The target is the uncharacterized protein YecH from Escherichia coli.

Target sequence: MDSIHGHEVLNMMIESGEQYTHASLEAAIKARFGEQARFHTCSAEGMTAGELVAFLAAKGKFIPSKDGFSTDQSKICRH

Starting nanobody, numbered sequentially along the chain: EVQLVESGGGVVQPGGSLRLSCAASGFTFSDRWMYWYRQAAGIERELIASILTDGSTIYVKSVKGRFTISRDNSENTMYLQMNSLRAEDTGLYYCATIEERNGAIITDMHWGQGTLVTVSS

Folding the sequences together gives this model.
């Protein structure tokens, strides 16, 4: 089972154009990548979908609005 | 009126240990993700550990195996046990939480004022 980079989740959010809650994002991640998927970033590994959401939030990757949160391309350019 | 107050910082020798505390008020502590960050002089604040509402934890690679994040929901307090301290662990340590509108929409970070940890011989 390969680990999925957090960029893939950010790309998914951009492609959908949706506004998310943390629960709807976790559900979307599981639907797209599988319930048993594991995720990584450059600084952390072995995360579940829920752990990744909390991690990306802490890294400032989400943009809030009144209806939910999203992301954009500027959050993906991590090098 | 979210308030986060860190304590437990100090000066220790390399290889030593410290335990940091974060006393929280102004929100339902058990419902919030909690975080530790650190900031060395001249560097951006760095996320180092996370603890979720179900108790699961995430560590960045630089501290994994040496630091342990924990929480006591009955005391509205989060902890960071730091072992095997190194000079590069020196910095100002902040606790933080994420504001969620209606318990669902991730909005802003709230930060404490920090507690200083100095690792020097």
């Amino acid at each position: 089972m390969d680990s999925i980079h957090g960029h893939e989740v950010l790309n998914m959010m951009i492609e959908s154009g949706e506004q998310y809650t943390h629960a709807s994002l976790e559900a979307a991640i599981k639907a797209r990548f599988g319930e048993q998927a594991r995720f990584h970033t450059c600084s952390a590994e072995g995360m579940t979908a829920g752990e990744l959401v909390a991690f990306l939030a802490a890294k400032g990757k989400f943009i809030p609005s009144k209806d939910g949160f999203s992301t954009d391309q500027s959050k993906i350019c991590r090098h | 009126e979210v308030q986060l107050v860190e304590s437990g910082g100090g000066v220790v020798q390399p290889g030593g240990s410290l335990r940091l505390s974060c006393a929280a008020s102004g929100f339902t502590f058990s419902d919030r993700w909690m975080y530790w960050y650190r900031q060395a002089a001249g560097i951006e604040r760095e996320l180092i550990a996370s603890i979720l509402t179900d108790g699961s934890t995430i560590y960045v690679k630089s501290v994994k195996g040496r630091f342990t994040i924990s929480r006591d929901n009955s005391e509205n307090t989060m902890y960071l046990q730091m072992n095997s301290l190194r000079a590069e662990d020196t910095g100002l340590y902040y606790c933080a939480t994420i504001e969620e509108r209606n318990g669902a929409i991730i909005t802003d970070m709230h930060w404490g004022q920090g507690t200083l940890v100095t690792v020097s011989s």

Every structure and binding outcome here was predicted by computation, and none was measured.

## Round 1

What Trp33Gln, Tyr35Val and Ile106Leu did together, basically, was reduce predicted binding. Gln33 hydrogen-bonded to the target's Ala54 backbone but lost tryptophan's contacts with target His22 and Val53. Val35 gave up tyrosine's hydrogen bond to that backbone, and Leu106 left the patch formed by target His22, Ala57, Phe62 and Phe69. Lost packing probably hurt, though no replacement was tested alone. The starting design remained the parent sequence.

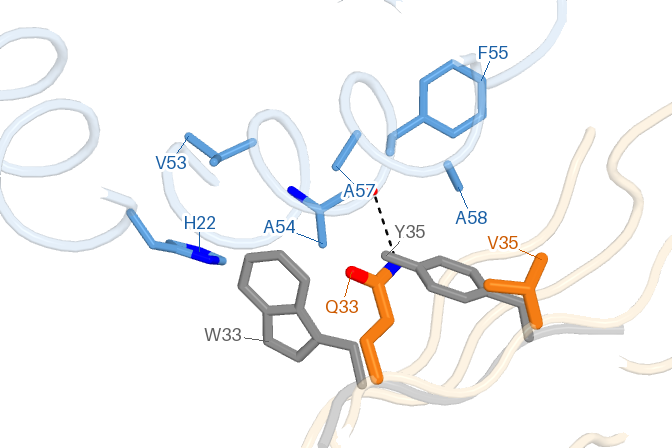
Trp33Gln and Tyr35Val near target His22, Ala54 and Ala58, with old side chains gray, new ones orange and target residues blue. Throughout, dashed lines are the polar contacts of just the one model drawn; only those that persist from model to model count as bonds in the text.

## Round 2

Here's my read on Ile98Gly, Ala104Ile, Ile106Leu and Thr107Ser: probably no real difference in predicted affinity, so the parent sequence stood. Gly98 lost target Ala57, position 104 switched from target Thr21 to Gly68, and Leu106 again left the patch. However, binder Ile105 picked up target His22 and Ala57, and binder Gly103 bonded to the His22 backbone, suggesting that the CDR3 loop shifted and compensated.

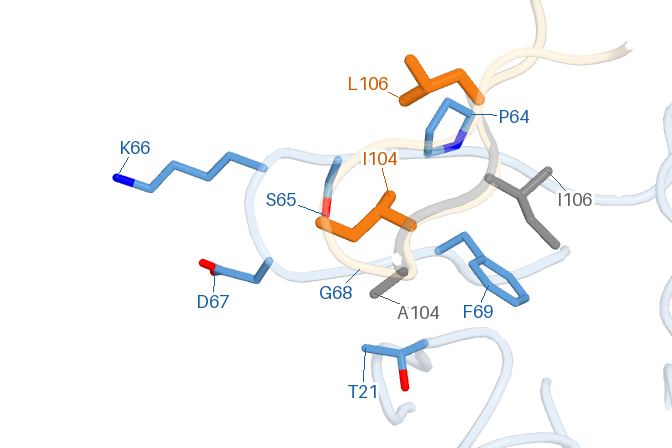
Ala104Ile and Ile106Leu near target Thr21, Pro64 and Gly68.

## Round 3

So, the Asp108Ile variant versus the parent sequence: the variant was predicted to bind slightly tighter, and was carried forward. Neither residue at this CDR3 position made lasting contact with the target, but the binder's neighboring Met109 now met target Ala58. Trading a charge for a hydrophobic side chain may have helped indirectly.

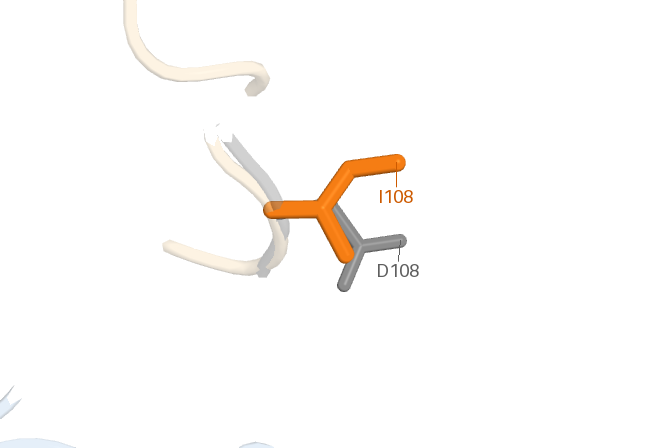
Asp108Ile, with no target residue close enough to draw.

## Round 4

The computed binding outlook for Ile58Val, Ala104Ile and Thr107Pro was likely neutral, and none was kept. In CDR2, Val58 retained target Met47 and Glu51 and added Phe55. Ile104 moved to target Gly68, while Pro107 rested against target Pro64 as threonine had. Losses elsewhere, including binder Arg101's hydrogen bond to target Ser65, may have offset any gain.

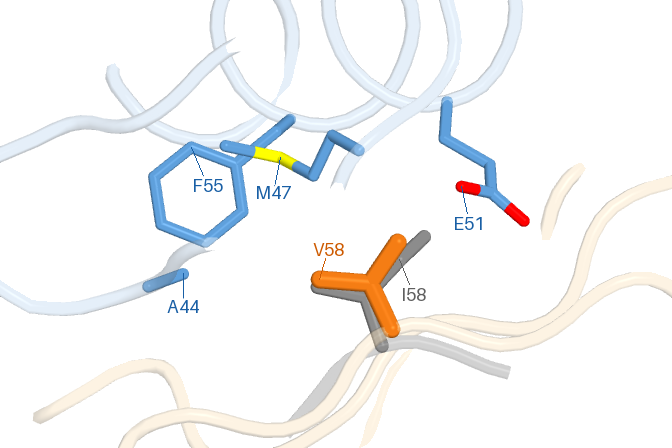
Ile58Val near target Met47, Glu51 and Phe55.

## Round 5

My guess from the prediction is that Ile105Trp weakened binding, and it was dropped. Isoleucine had lain against target Gly68, whereas tryptophan contacted target His22 and hydrogen-bonded to it. Meanwhile, binder Tyr35 stopped packing against target Ala54, and binder Ala104 lost target Thr21. Accommodating the bulky ring probably cost more than its hydrogen bond returned.

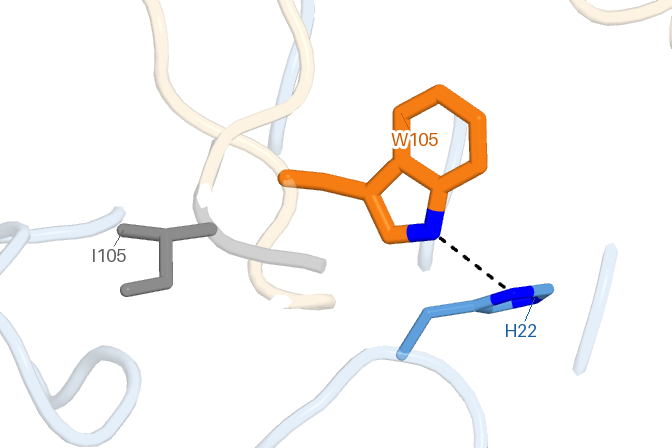
Ile105Trp beside target His22, with the old binder laid onto the new pose.

## Round 6

It seems that Ile58Val, Ile98Leu, Ile106Gln and Met109Asn, when placed in the parent sequence, were inconsequential for predicted binding, so they were not retained. Val58 again reached target Phe55, but Leu98 only grazed target Ala57 and Asn109 lost target Ala58. Polar Gln106 left the largely hydrophobic patch for target Pro64. Binder Ile105 moved onto target His22 and Ala57, plausibly covering the vacancy.

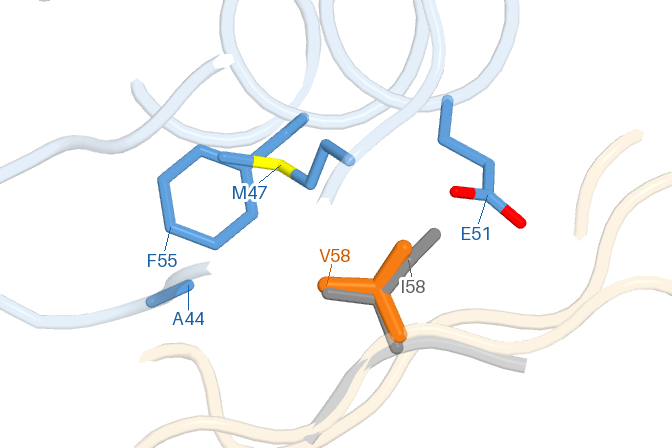
Ile58Val alongside target Ala44, Met47, Glu51 and Phe55.

## Round 7

What Ala104Leu did, basically, was leave predicted binding as it was, and alanine stayed. Leucine contacted target Gly68 instead of Thr21, and the backbone hydrogen bond with target His22 passed from binder position 104 to Gly103. A larger side chain here was enough to rearrange the loop's contacts, without evident benefit.

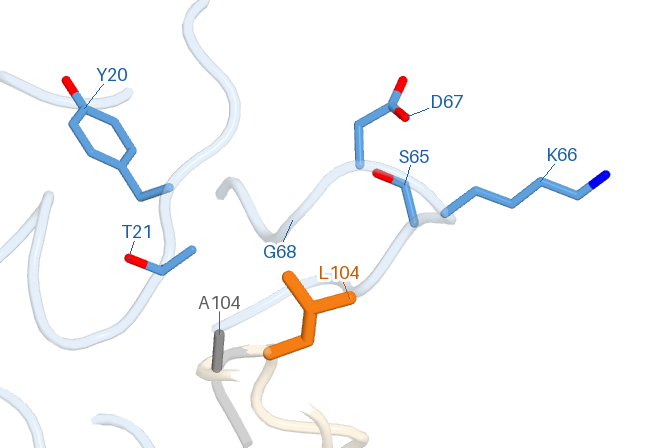
Ala104Leu near target Thr21 and Gly68.

## Round 8

So, the variant with Ile58Val, Glu100Ile, Asn102Asp and Ala104Ile versus the parent sequence: it was predicted to bind tighter, and became the new parent. Val58 added target Phe55, and Ile104 settled against target Gly68 and Phe69. Binder Gly103 took over the backbone bond to target His22, while binder Ile105 occupied the patch around target Ala57.

Ile100 gave up glutamate's hydrogen bond to target His22, and Asp102 only brushed target Thr21. Ile58Val and Ala104Ile had brought no gain alongside Thr107Pro in round 4, so positions 100 and 102 may have contributed, though their contacts don't explain how.

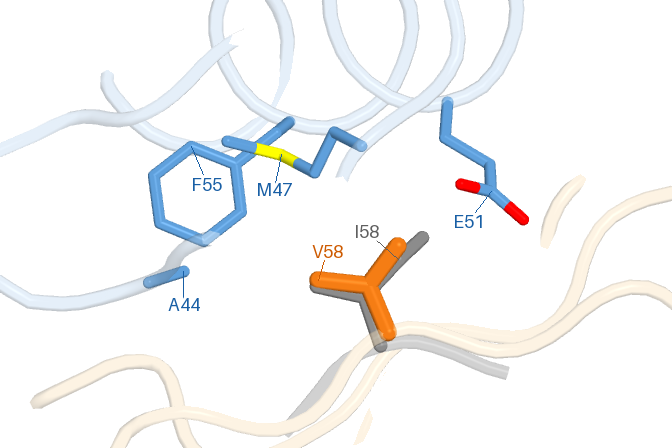
Ile58Val facing target Met47, Glu51 and Phe55.

## Round 9

For Trp33Phe, the modelled binding outlook was likely neutral, and tryptophan stayed. Phenylalanine in this CDR1 position covered the same target residues, His22 and Ala54, suggesting that a smaller aromatic ring could do the job.

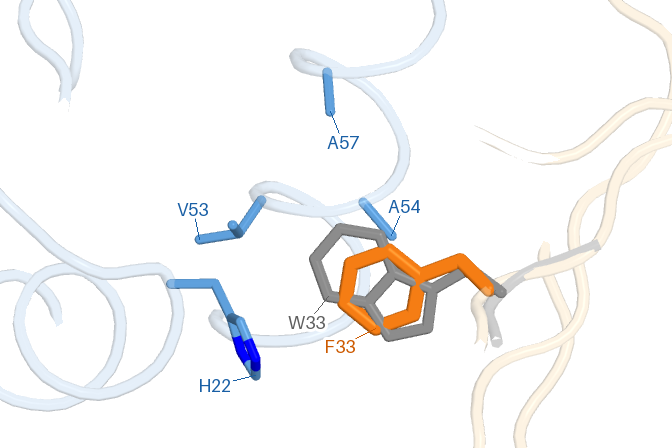
Trp33Phe near target His22 and Ala54.

## Round 10

My guess is that Thr57Lys, Gly103Gln and Ile105Met weakened binding, going by the prediction, and they were discarded. Binder position 57 stayed at the fringe of target Glu51, and Met105 kept isoleucine's partners. Gln103 contacted target Thr21 but lost the backbone bond to target His22. Glycine can adopt backbone shapes that other residues resist, making its loss a plausible but unproven cause.

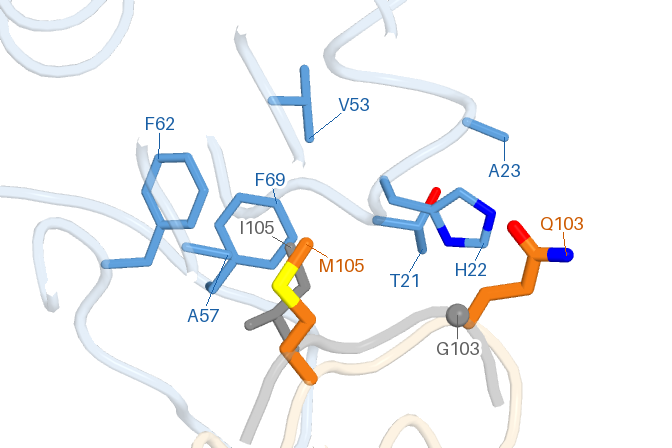
Ile105Met and Gly103Gln near target Thr21, His22, Phe62 and Phe69.

## Round 11

It seems that Val58Trp, when placed in the parent sequence, was unfavorable to predicted binding, so valine remained. Tryptophan kept target Met47 and Phe55 but exchanged Glu51 for Ala44. In the binder framework, Val60 lost target Ser43, Leu47 lost target Ala58, and Lys61 lost its hydrogen bond to the target's Cys42 backbone. The large ring may have pushed these neighbors away.

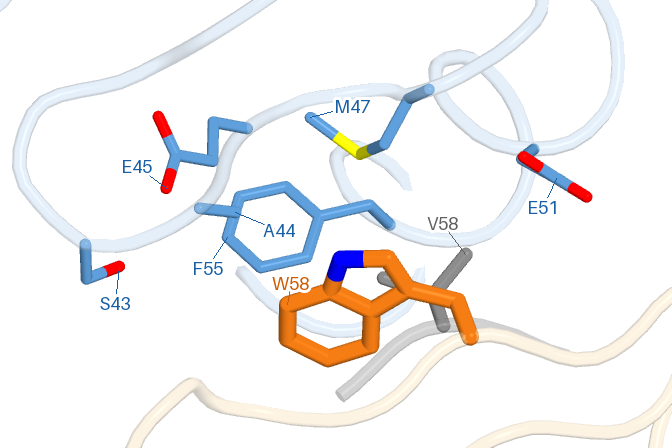
Val58Trp near target Ser43, Ala44, Met47 and Phe55.

## Round 12

What Val58Phe did, basically, was leave modelled binding about the same, and it was not adopted. Phenylalanine kept valine's partners and added target Ala54, while binder Leu47 lost target Ala58. The contacts of binder Val60 and Lys61 survived, which may explain why this ring was tolerated better than tryptophan's.

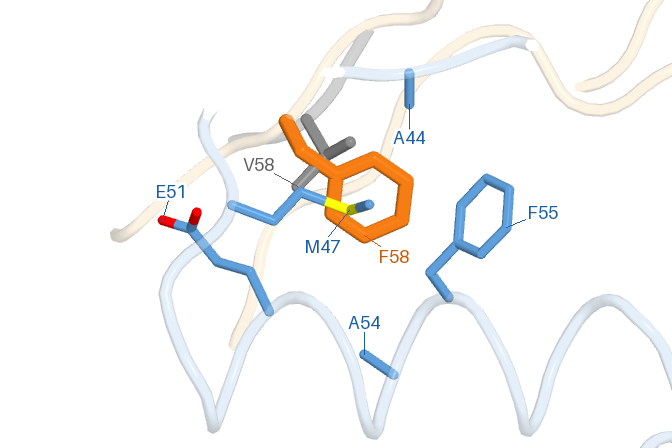
Val58Phe near target Met47, Glu51, Ala54 and Phe55.

## Round 13

So, the Trp33Glu, Ile104Gln and Ile105Gln variant versus the parent sequence: it was predicted to bind far more weakly, and was dropped. Glu33 only skimmed target His22 and Ala54. Gln104 traded packing for a backbone bond to target Gly68, and Gln105 abandoned the hydrophobic patch for target Pro64 and Ser65. New hydrogen bonds apparently could not make up for leaving nonpolar surface uncovered.

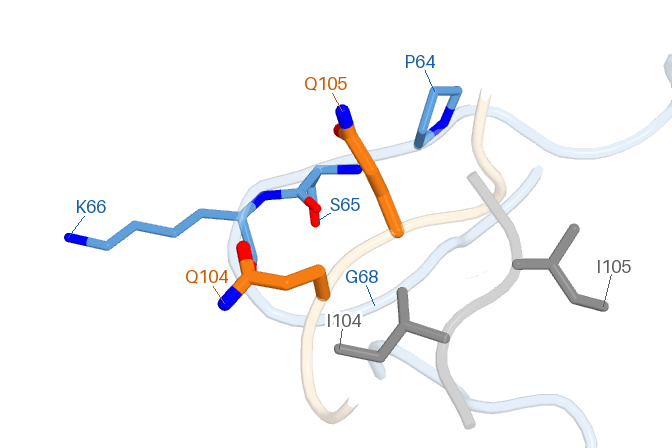
Ile105Gln and Ile104Gln near target Pro64, Ser65 and Gly68, with the old binder laid onto the new pose.

## Round 14

For Ile98Leu, Arg101Ile and Ile106Gln, the predicted binding outlook was likely positive, though only slightly, and all were carried forward. Leu98 still met target Ala57, Ile101 had no stable partner, and Gln106 remained marginal to target Pro64. These unchanged contacts don't explain the gain. Glutamine was probably tolerated because binder Ile105 already filled the patch.

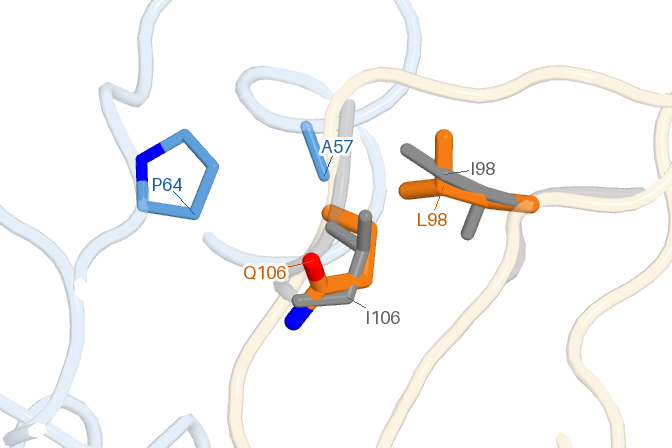
Ile98Leu and Ile106Gln near target Ala57 and Pro64.

## Round 15

My guess from the modelling is that Ile104His weakened binding, so isoleucine stayed. Histidine kept target Gly68 but contacted Asp67 instead of Phe69. Losing a nonpolar contact with the target's phenylalanine may have been the cost of this more polar side chain.

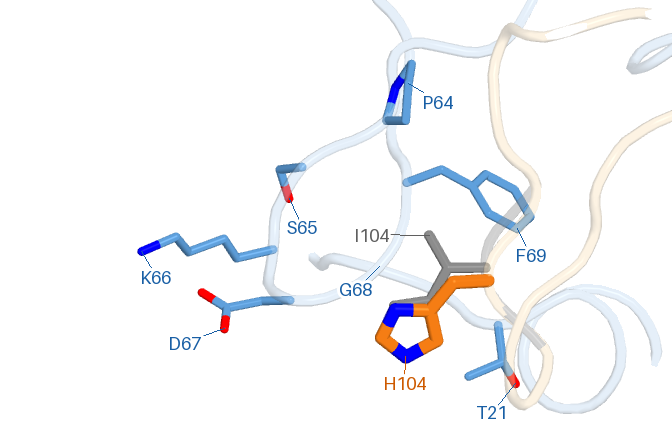
Ile104His near target Asp67, Gly68 and Phe69.

## Round 16

It seems that Trp33Thr, Ile104Leu and Ile105Ala, when placed in the parent sequence, were highly unfavorable to predicted binding, and they were rejected. Thr33 lost target His22, Leu104 made only glancing contacts, and Ala105 no longer filled the hydrophobic patch. A new salt bridge between binder Glu44 and target Arg78 did not rescue the variant. As in round 13, lost packing was the likely cause, with each position's share unresolved.

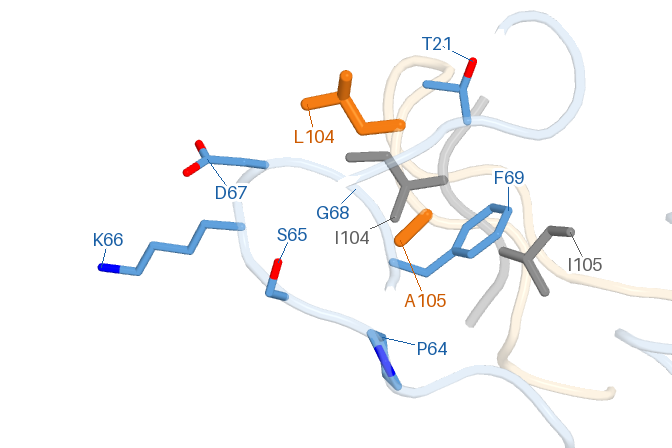
Ile104Leu and Ile105Ala near target Pro64, Gly68 and Phe69.

## The final design

The best design came from round 14 and was predicted to bind far better than the start. It carried Ile58Val, Ile98Leu, Glu100Ile, Arg101Ile, Asn102Asp, Ala104Ile, Ile106Gln and Asp108Ile.

Final sequence: EVQLVESGGGVVQPGGSLRLSCAASGFTFSDRWMYWYRQAAGIERELIASILTDGSTVYVKSVKGRFTISRDNSENTMYLQMNSLRAEDTGLYYCATLEIIDGIIQTIMHWGQGTLVTVSS

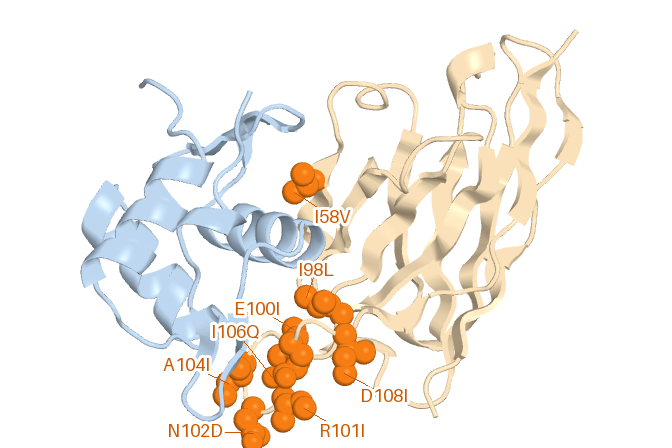
The final complex, with the target pale blue, the binder pale orange and side chains that differ from the start as orange spheres.

The predictions favored a binder that covered target His22, Ala57, Phe62 and Phe69 with a medium-sized hydrophobic side chain, ultimately Ile105. Beside it, they favored Ile104 against target Gly68 and Phe69, and Gly103 for the backbone bond to target His22. In CDR1, they favored tryptophan or phenylalanine at 33, with Tyr35 bonding to the target's Ala54 backbone, although much of this evidence came from combined replacements.

Binder position 58 accepted valine, isoleucine or phenylalanine against target Met47 and Glu51. Framework residues Tyr37, Leu47, Val60 and Lys61 also carried contacts but were never varied. The changes to avoid, by these predictions, were tryptophan at binder 58 or 105, histidine at 104, and combinations that put small or polar side chains at 33 and 105.